# Mutating a nanobody against an HTH arsR-type domain-containing protein

The target was an HTH arsR-type domain-containing protein from Verrucomicrobiota.

Target sequence: MPKIDCLPAMKALAEENRLRLMRLLLSGERSVNDLADATGMSQYNVSKHLRVLREAGLLTQEKQGQQRLYAIAPALAEHLADNASVLDLGCCQFDFKKLVS

Starting nanobody, numbered sequentially rather than by an antibody scheme: EVQLVESGGGLVQPGGSLRLSCVGSGRISFRLGAGWYRQAPGQEPEFLARINFTDSITYADSVKGRFTISRDLAKSTVYLQMDYLKPEDTAVYYCNAPISGTNEYAWGQGTQVTVSS

The two are predicted to dock like this:
Amino acid sequence: MPKIDCLPAMKALAEENRLRLMRLLLSGERSVNDLADATGMSQYNVSKHLRVLREAGLLTQEKQGQQRLYAIAPALAEHLADNASVLDLGCCQFDFKKLVS
Amino acid sequence: EVQLVESGGGLVQPGGSLRLSCVGSGRISFRLGAGWYRQAPGQEPEFLARINFTDSITYADSVKGRFTISRDLAKSTVYLQMDYLKPEDTAVYYCNAPISGTNEYAWGQGTQVTVSS
């Protein structure tokens, strides 16, 4: 099973807007436009944050027509399904339920 | 070793209904999610519906209100209920699902749905 590296994941999640994006993506896959609308952030800033999260192994993207949809990576989804939406990296835990959507 | 097998396609009149099934085996984990797609000849594949690991469901606008995704984890099966079918729904329908322990998805071979006027 691919493991999410602790340090890159910690760095990616150490930003409030990226935590909010993760919370929204737990409810389903979304486009940059959807995320910008839901958060009030510019599409440019959303895209930058999503890139950080994807490069840390937390998200995947899929092209659907002319849009890219982002989703929780399957390996992360498996971990979260077993741990009530808490990401346990071994050295620390991120509880996504504490973020208001 | 992992397989997804779609079934339930066929010929139906406009306005009719079909229910597609997708049976998974091996390391397929429908608990983690599942999706349905379709592809008509000469077109790019089209996303239709997805259910994720928290039971949240997303539908493409083209099928919202007409198609319903569901799953039965005990039977290792995902369904797509298709109502009010139109000739434009004619396509090969595919399911996909995550392969447990990976970031990869498995795909089925597809089932043909034909809506003839």
């Amino acid at each position: 099973m691919p493991k999410i590296d602790c340090l890159p994941a910690m760095k990616a999640l150490a930003e409030e807007n990226r935590l909010r994006l993760m919370r929204l993506l737990l409810s389903g896959e979304r486009s940059v436009n959807d995320l910008a609308d839901a958060t009030g952030m510019s599409q440019y800033n959303v895209s930058k944050h999503l890139r950080v999260l994807r490069e840390a192994g937390l998200l995947t993207q899929e092209k659907q027509g002319q849009q890219r949809l982002y989703a929780i990576a399957p390996a992360l989804a498996e971990h979260l399904a077993d741990n009530a939406s808490v990401l346990d990296l071994g050295c620390c835990q991120f509880d996504f339920k504490k973020l208001v959507s | 070793e992992v397989q997804l097998v779609e079934s339930g396609g066929g010929l139906v009149q406009p306005g009719g209904s079909l229910r597609l099934s997708c049976v998974g085996s091996g390391r397929i984990s429908f608990r983690l999610g599942a999706g349905w797609y379709r592809q008509a000849p000469g077109q790019e594949p089209e996303f239709l519906a997805r259910i994720n690991f928290t039971d949240s469901i997303t539908y493409a606008d083209s099928v919202k209100g007409r198609f319903t995704i569901s799953r039965d984890l005990a039977k290792s099966t995902v369904y797509l209920q298709m109502d009010y079918l139109k000739p434009e729904d004619t396509a090969v329908y595919y399911c996909n699902a995550p392969i447990s322990g990976t970031n990869e998805y498995a795909w089925g071979q597809g089932t043909q749905v034909t809506v003839s006027s």

Every structure and outcome here came from computational prediction, not from an experiment.

## The CDR2 loop and its CDR1 neighbor

In design 1, the binder mutation p.Asn52Arg was predicted to be unfavorable relative to the starting baseline. Asn52, in CDR2, had only grazed target Leu26, Ser27 and Gly28. With a long, charged arginine there, the complex could not be modelled reliably, so no new contacts were available to explain the loss.

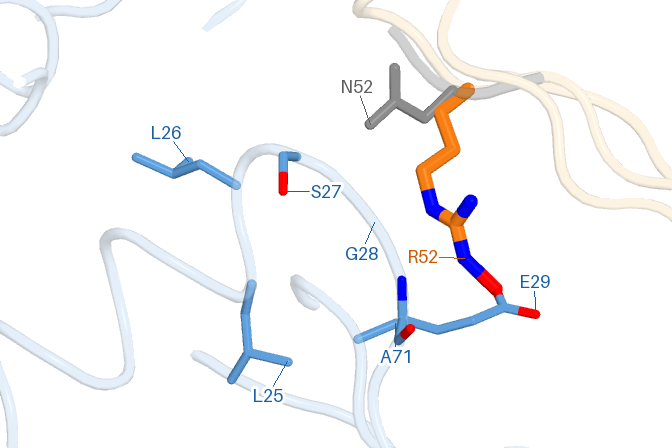
Mutation p.Asn52Arg (old side chain gray, new orange), with target Leu25 to Glu29 and Ala71 in blue. Dashes in these pictures mark polar contacts in a single prediction; the description keeps to bonds found in a majority of the models.

With p.Arg31Tyr + p.Asn52Gly swapped in, design 2 ended up a weaker predicted binder. The pair removed the CDR1 arginine that had formed a salt bridge with target Asp82 and stripped binder position 52 of its side chain. The resulting pose was uncertain, and neither mutation could be blamed alone.

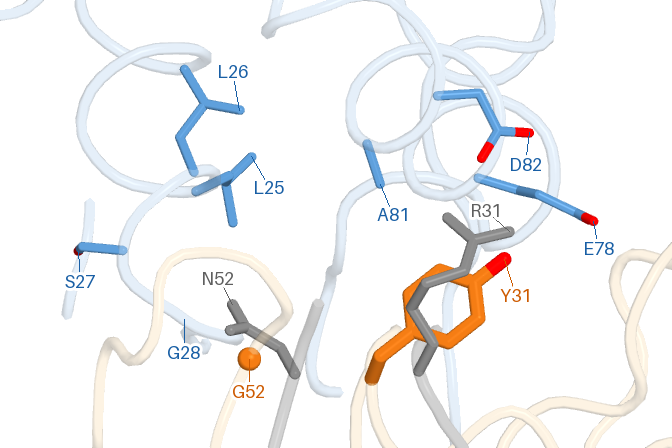
Mutations p.Arg31Tyr + p.Asn52Gly, with target Leu25 to Gly28, Glu78, Ala81 and Asp82.

## The CDR3 loop and the target helix

Following p.Gly101Met, the complex of design 3 showed impaired predicted binding. The backbone of Gly101, in CDR3, had hydrogen-bonded to target Glu78. The methionine variant had no dependable pose, leaving the fate of that bond unknown.

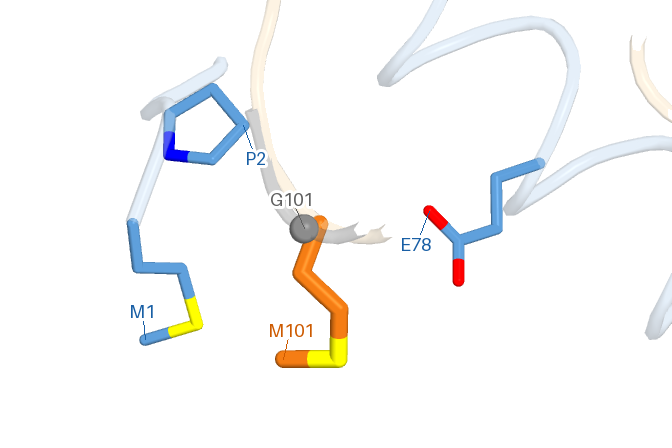
Mutation p.Gly101Met, with target Met1, Pro2 and Glu78.

In design 4, p.Gly101Arg had essentially no predicted effect and was not kept. Arginine preserved the backbone hydrogen bond to target Glu78 and added no contact. Since the position accepted a long side chain, size alone was unlikely to explain the methionine result.

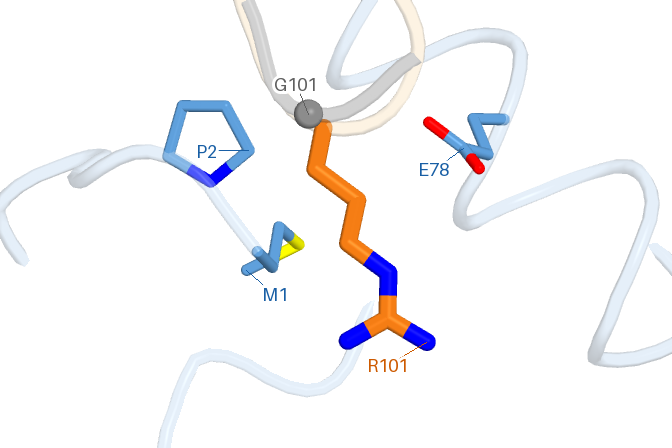
Mutation p.Gly101Arg, with target Met1, Pro2 and Glu78.

Swapping in p.Asn103Ile made design 5 a far weaker predicted binder. Asn103, also in CDR3, had hydrogen-bonded to the backbone of target Ala75. An isoleucine side chain cannot make that bond, which may explain the loss, although the variant could not be placed with confidence. The starting sequence remained the baseline.

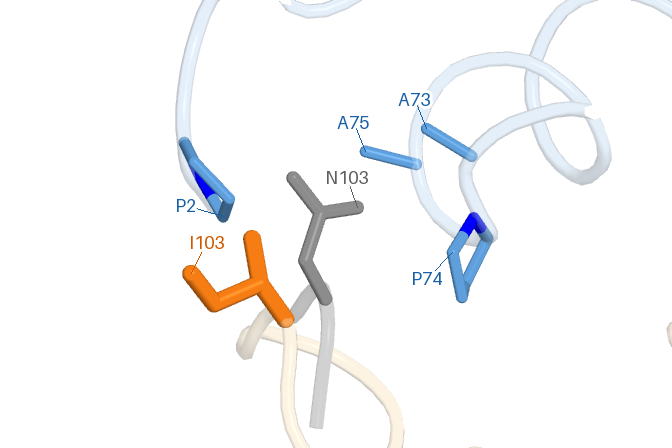
The p.Asn103Ile variant laid onto the earlier pose, with target Pro2, Ala73, Pro74 and Ala75.

## The CDR1 and CDR2 face

Following p.Asn52Tyr, design 6 showed greatly improved predicted binding and became the baseline. Where asparagine had scarcely reached the target, the tyrosine ring lay against target Glu29 and Ala71, apparently filling underused space.

The surrounding contacts shifted too. Target Glu29 lost its salt bridge and packing with binder Arg50 but gained a hydrogen bond from binder Ser56. Binder Leu32 now met target Ala77, and framework Phe47 met target Glu62.

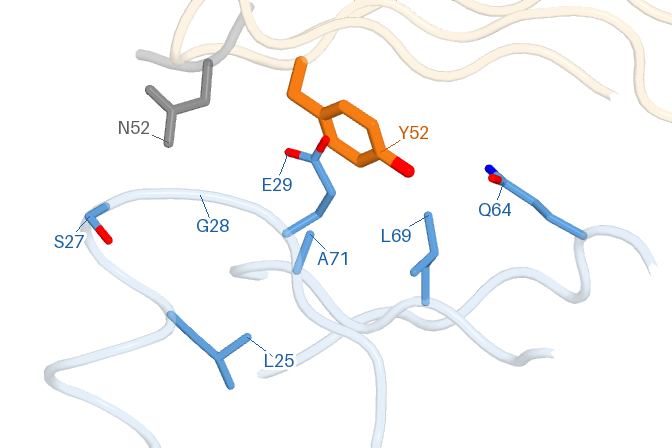
Mutation p.Asn52Tyr, with target residues including Glu29, Gln64, Leu69 and Ala71.

With p.Leu32Ser + p.Phe53Tyr added, design 7 ended up a stronger predicted binder, and both mutations were carried forward. In CDR2, Tyr53 kept the ring contacts with target Ile72 and Ala77, reached target Leu80, and hydrogen-bonded to the target backbone at Leu25 and Ile72. In CDR1, Ser32 touched target Pro74 as well as the Ala77 and Glu78 that leucine had contacted. Binder Arg31 also settled against target Ala81. This design alone could not divide the credit.

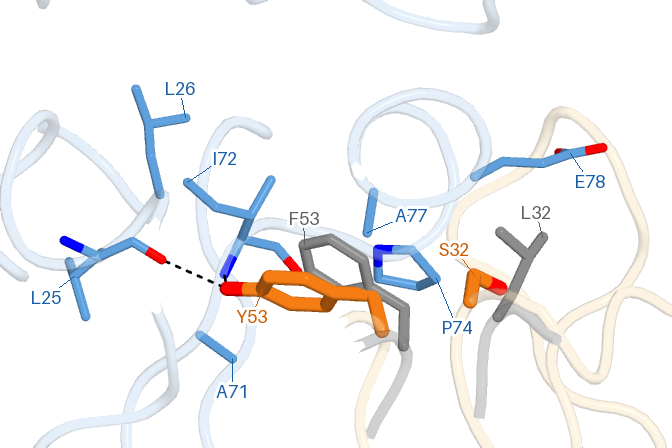
Mutations p.Leu32Ser + p.Phe53Tyr, with target residues including Leu25, Ile72, Pro74, Ala77 and Glu78.

In design 8, p.Ile57Thr was predicted to be favorable and joined the baseline. Ile57, in CDR2, had only brushed target Glu29, and threonine made no consistent target contact, so direct interactions did not explain the gain. Binder Ser32, however, acquired a hydrogen bond to the backbone of target Glu78, suggesting an indirect effect on how the loops sat.

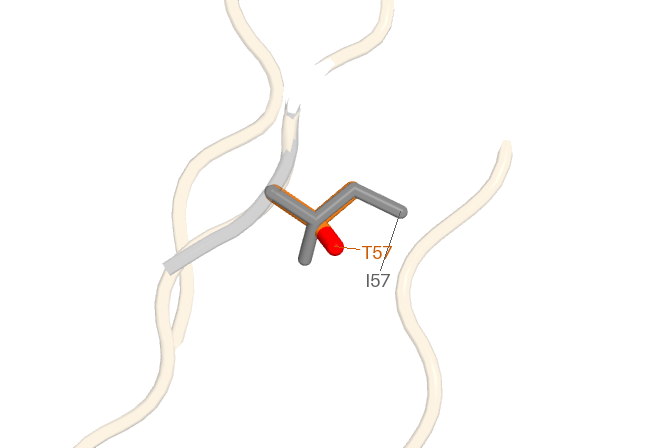
Mutation p.Ile57Thr, with no target residue near enough to be drawn.

Swapping in p.Tyr53Phe left design 9 a far weaker predicted binder. The ring still rested on target Ile72, Ala77 and Leu80, but it lost target Ala71 and the hydrogen bonds to the target backbone at Leu25 and Ile72. A new contact between binder Asn103 and target Pro74 did not compensate. Because the two side chains differ only by a hydroxyl, this reversion pointed to that group as an anchor.

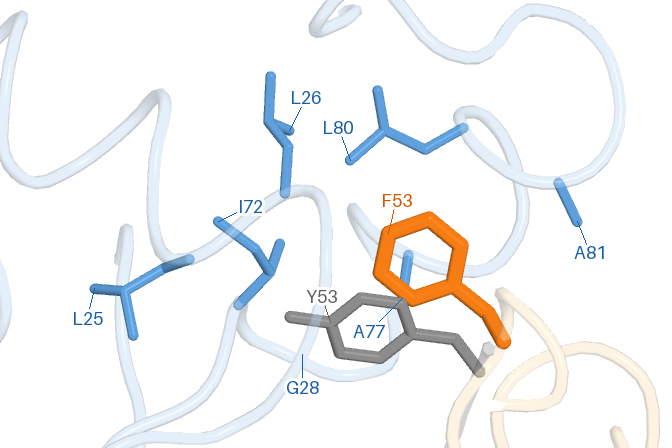
Mutation p.Tyr53Phe, with target residues including Leu25, Ile72, Ala77 and Leu80.

Following p.Ser29Leu + p.Arg31Phe, design 10 showed impaired predicted binding. Both CDR1 positions made more contact: Leu29 pressed on target Glu78, which serine had hardly reached, and Phe31 covered target Leu80 as well as Ala81. Elsewhere, binder Thr58 left target Leu69, and binder Gly101 and Asn103 lost their hydrogen bonds to the target backbone at Lys3 and Gly57, respectively. The added hydrophobic packing may have come at the expense of the other loops' fit.

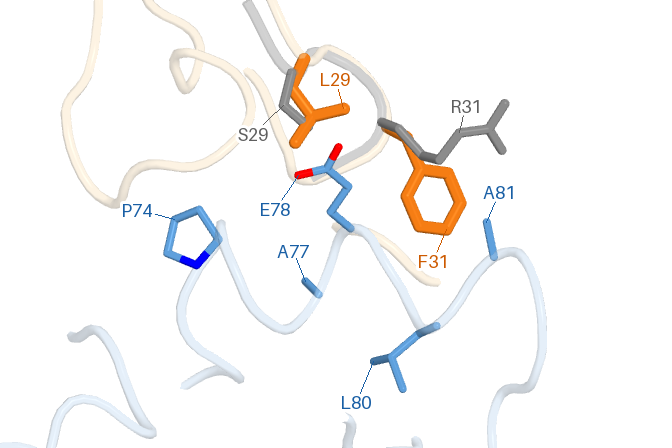
Mutations p.Ser29Leu + p.Arg31Phe, with target Pro74, Ala77, Glu78, Leu80 and Ala81.

In design 11, p.Ser32Leu was predicted to be strongly unfavorable. The baseline serine nestled against target Pro74 and hydrogen-bonded to the target backbone at Pro74 and Glu78, whereas leucine merely leaned on Glu78. Binder Arg31 lost target Ala81, and binder Tyr53 lost its bond to target Leu25 and its contact with target Ala71. A small polar residue seemed to let both loops sit close. Together with design 9, this indicated that each mutation from design 7 mattered in the baseline.

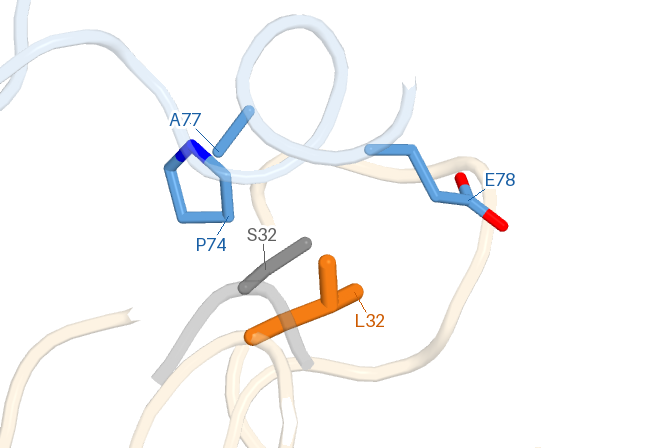
Mutation p.Ser32Leu, with target Pro74, Ala77 and Glu78.

## CDR2 and the target's acidic side chains

With p.Tyr52Asp swapped in, design 12 ended up a much weaker predicted binder. The baseline tyrosine lay on target Glu29 and Ala71 and hydrogen-bonded to target Gln64. Aspartate bonded to the backbone of target Glu29 but brought a negative charge close to that acidic side chain.

Binder Ser56 and Thr58 lost their contacts with target Glu29, and Thr58 lost its bond to target Gln64. Binder Arg50 regained its salt bridge with target Glu29 and packed against target Glu62, while binder Tyr53 reached target Gly28. Loss of the ring, together with charge repulsion, probably outweighed these gains.

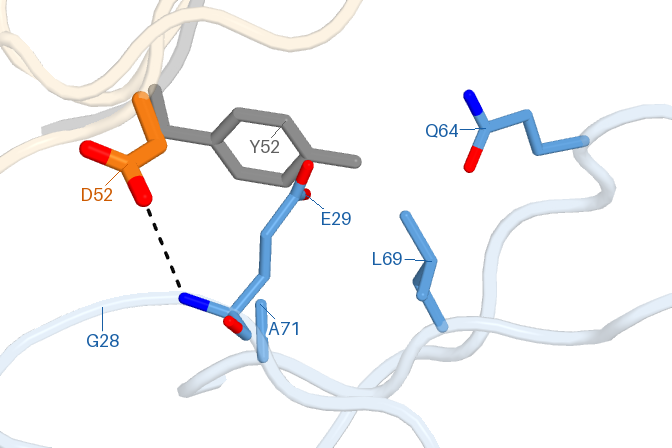
Mutation p.Tyr52Asp, with target Gly28, Glu29, Gln64, Leu69 and Ala71.

Following p.Arg50His, design 13 showed severely impaired predicted binding. Arg50, in CDR2, had formed a salt bridge with Glu62 on a target strand. Histidine, shorter and mostly uncharged, made no lasting target contact. Binder Ser29 gained a contact with target Glu78 and binder Arg31 lost one with target Ala81, but the missing charge pair was the likeliest cause.

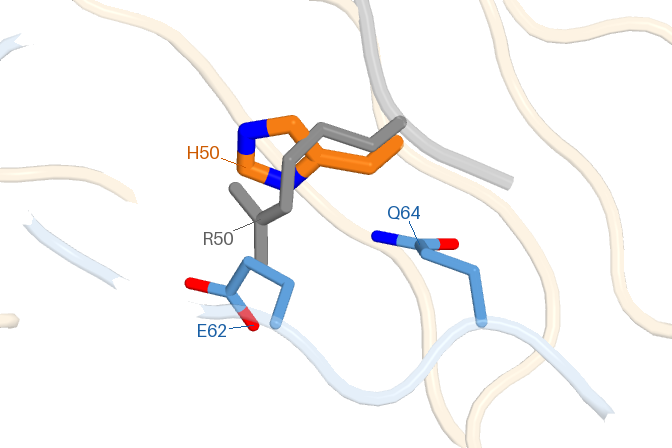
Mutation p.Arg50His, with target Glu62 and Gln64.

In design 14, p.Tyr52Gly + p.Tyr53Phe was predicted to be highly unfavorable. Glycine gave up the contacts with target Glu29, Gln64 and Ala71. Phenylalanine sat among target Leu26, Ile72, Ala77 and Leu80 without the tyrosine's hydrogen bonds. Binder Ser32 and Ser56 also lost their hydrogen bonds, although binder Ser32 and Tyr37 gained packing. That packing appeared to be a poor substitute, but the two mutations' shares could not be separated.

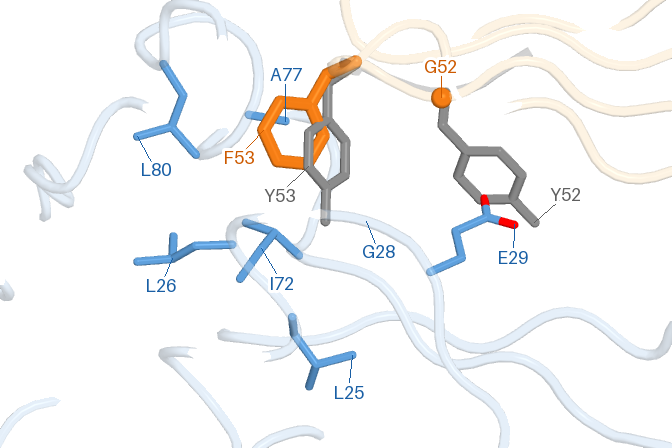
Mutations p.Tyr52Gly + p.Tyr53Phe, with target residues including Leu26, Glu29, Ile72, Ala77 and Leu80.

## Around target Pro74 and Glu29

Swapping in p.Tyr105Ala made design 15 a far weaker predicted binder. In CDR3, Tyr105 had rested on target Pro74, a common pairing of aromatic and proline rings, and alanine made no stable contact. Hydrogen bonds from binder Ser32, Gly101 and Asn103 to the target backbone at Glu78, Lys3 and Gly57 also disappeared, while binder Ser29 came to touch target Glu78. The ring may therefore have helped position the neighboring loops.

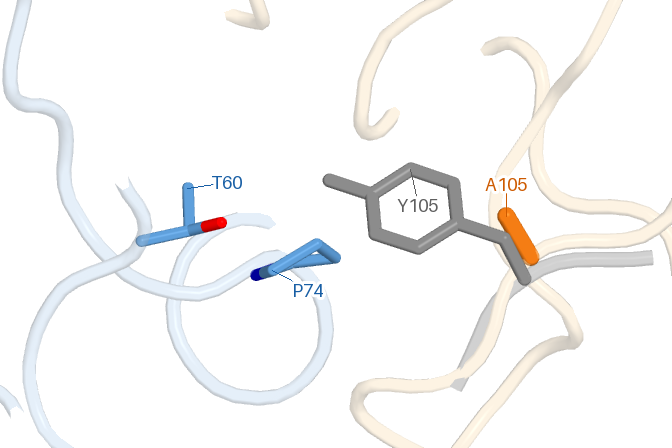
Mutation p.Tyr105Ala, with target Thr60 and Pro74.

Following p.Ser32Leu + p.Ser56Arg, design 16 showed greatly impaired predicted binding. Leucine contacted target Ala77 and Glu78 without serine's hydrogen bonds. In CDR2, Arg56 replaced a hydrogen bond to target Glu29 with packing and a salt bridge, but approached the like-charged target Arg30. Binder Tyr53 traded its bonds to target Leu25 and Ile72 for one to target Leu26 and lost target Ala71. Since p.Ser32Leu was already very costly alone, the arginine's own effect remained unclear.

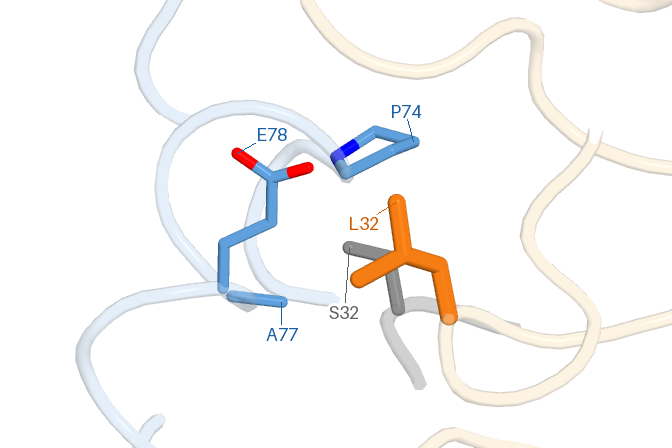
Mutation p.Ser32Leu, with target Pro74, Ala77 and Glu78.

In design 17, p.Ser56Trp was predicted to be strongly unfavorable. Tryptophan still hydrogen-bonded to target Glu29 and also packed against it, so the local contacts did not explain the result. Across the interface, binder Gly101 and Asn103 lost their bonds to target Lys3 and Gly57, hinting that the bulky ring had shifted the binder.

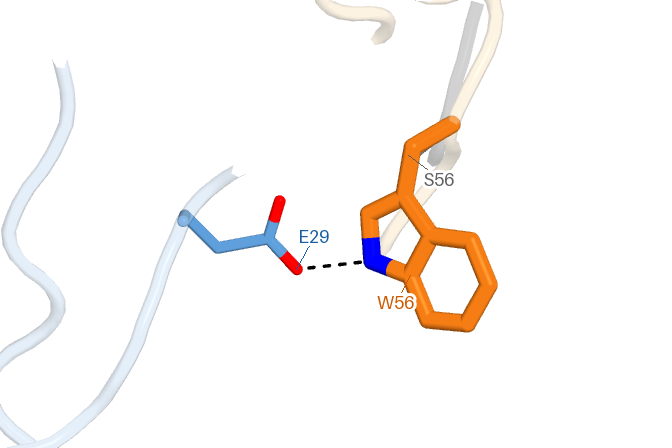
Mutation p.Ser56Trp, with target Glu29.

With p.Ser32Met swapped in, design 18 ended up a much weaker predicted binder. Methionine spread over target Pro74, Ala77 and Glu78 but lacked serine's bonds to the helix backbone. As with leucine, binder Arg31 lost target Ala81, and binder Tyr53 lost target Leu25 and Ala71. A new bond from Tyr53 to target Leu26 and packing of binder Tyr37 on target Glu62 did not make up the difference. Even a flexible hydrophobic side chain seemed ill-suited here.

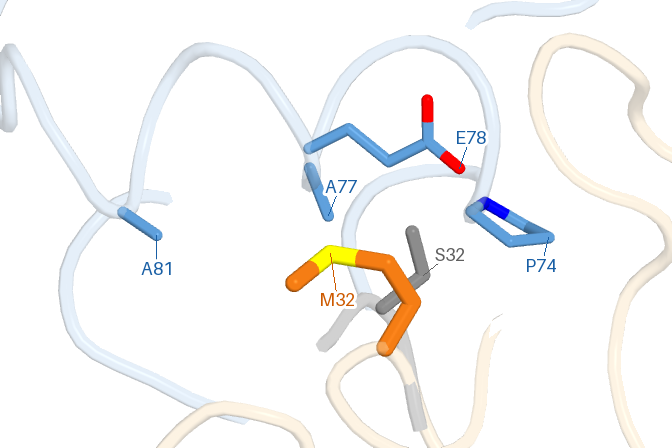
Mutation p.Ser32Met, with target Pro74, Ala77, Glu78 and Ala81.

Following p.Ser32Ala + p.Tyr52Gln, design 19 showed severely impaired predicted binding. Alanine, lacking serine's hydroxyl, only skimmed the target helix, and glutamine hardly reached target Glu29 and Ala71, where the ring had lain. Binder Tyr53 again lost target Leu25 and Ala71, and binder Phe47 left target Glu62. New contacts included a hydrogen bond from binder Ser29 to target Glu78 and a salt bridge from binder Arg50 to target Glu29. Small size alone may not have sufficed at binder position 32, but the paired mutation prevented a firm conclusion.

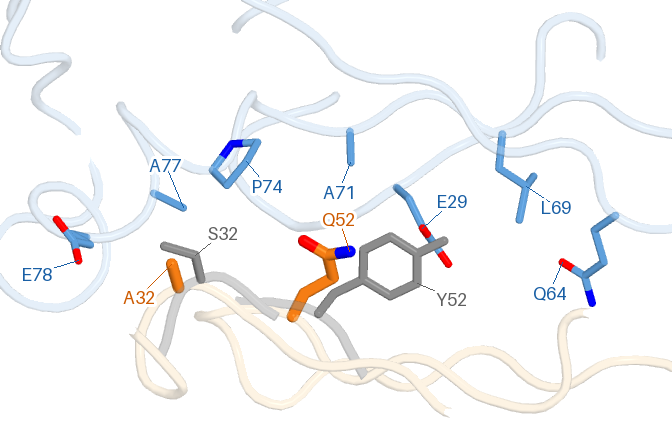
Mutations p.Ser32Ala + p.Tyr52Gln, with target residues including Glu29, Gln64, Ala71, Pro74 and Glu78.

## The whole interface

Design 8 was the best overall, carrying p.Leu32Ser + p.Asn52Tyr + p.Phe53Tyr + p.Ile57Thr. It was predicted to bind far better than the starting nanobody, and its interface was modelled with confidence.

Final sequence: EVQLVESGGGLVQPGGSLRLSCVGSGRISFRSGAGWYRQAPGQEPEFLARIYYTDSTTYADSVKGRFTISRDLAKSTVYLQMDYLKPEDTAVYYCNAPISGTNEYAWGQGTQVTVSS

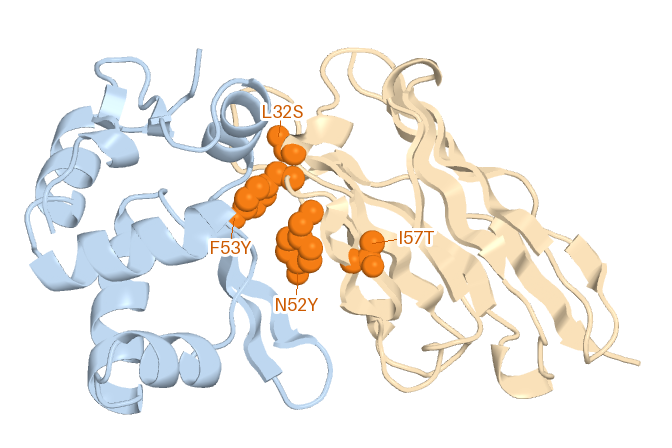
The final complex, with the target pale blue, the binder pale orange and the side chains that differ from the start as orange spheres.

In the binder's CDR2, the predictions favored Tyr52 lying across target Glu29 and Ala71, Tyr53 combining hydrophobic packing with bonds to the target backbone, and Arg50 pairing with target Glu62. They also preferred threonine to isoleucine at position 57, apparently for indirect reasons. Along the target helix, they favored a small, hydrogen-bonding Ser32 in CDR1, and in CDR3 a polar Asn103 and an aromatic Tyr105 over target Pro74. Binder position 101 made its contacts through the backbone and tolerated arginine, though not methionine.

The predictions argued against removing these rings and hydroxyls, placing an acid beside target Glu29, or putting leucine or methionine at binder position 32 or tryptophan at 56. They favored preserving hydrogen bonds across all three loops over adding hydrophobic contact at their expense.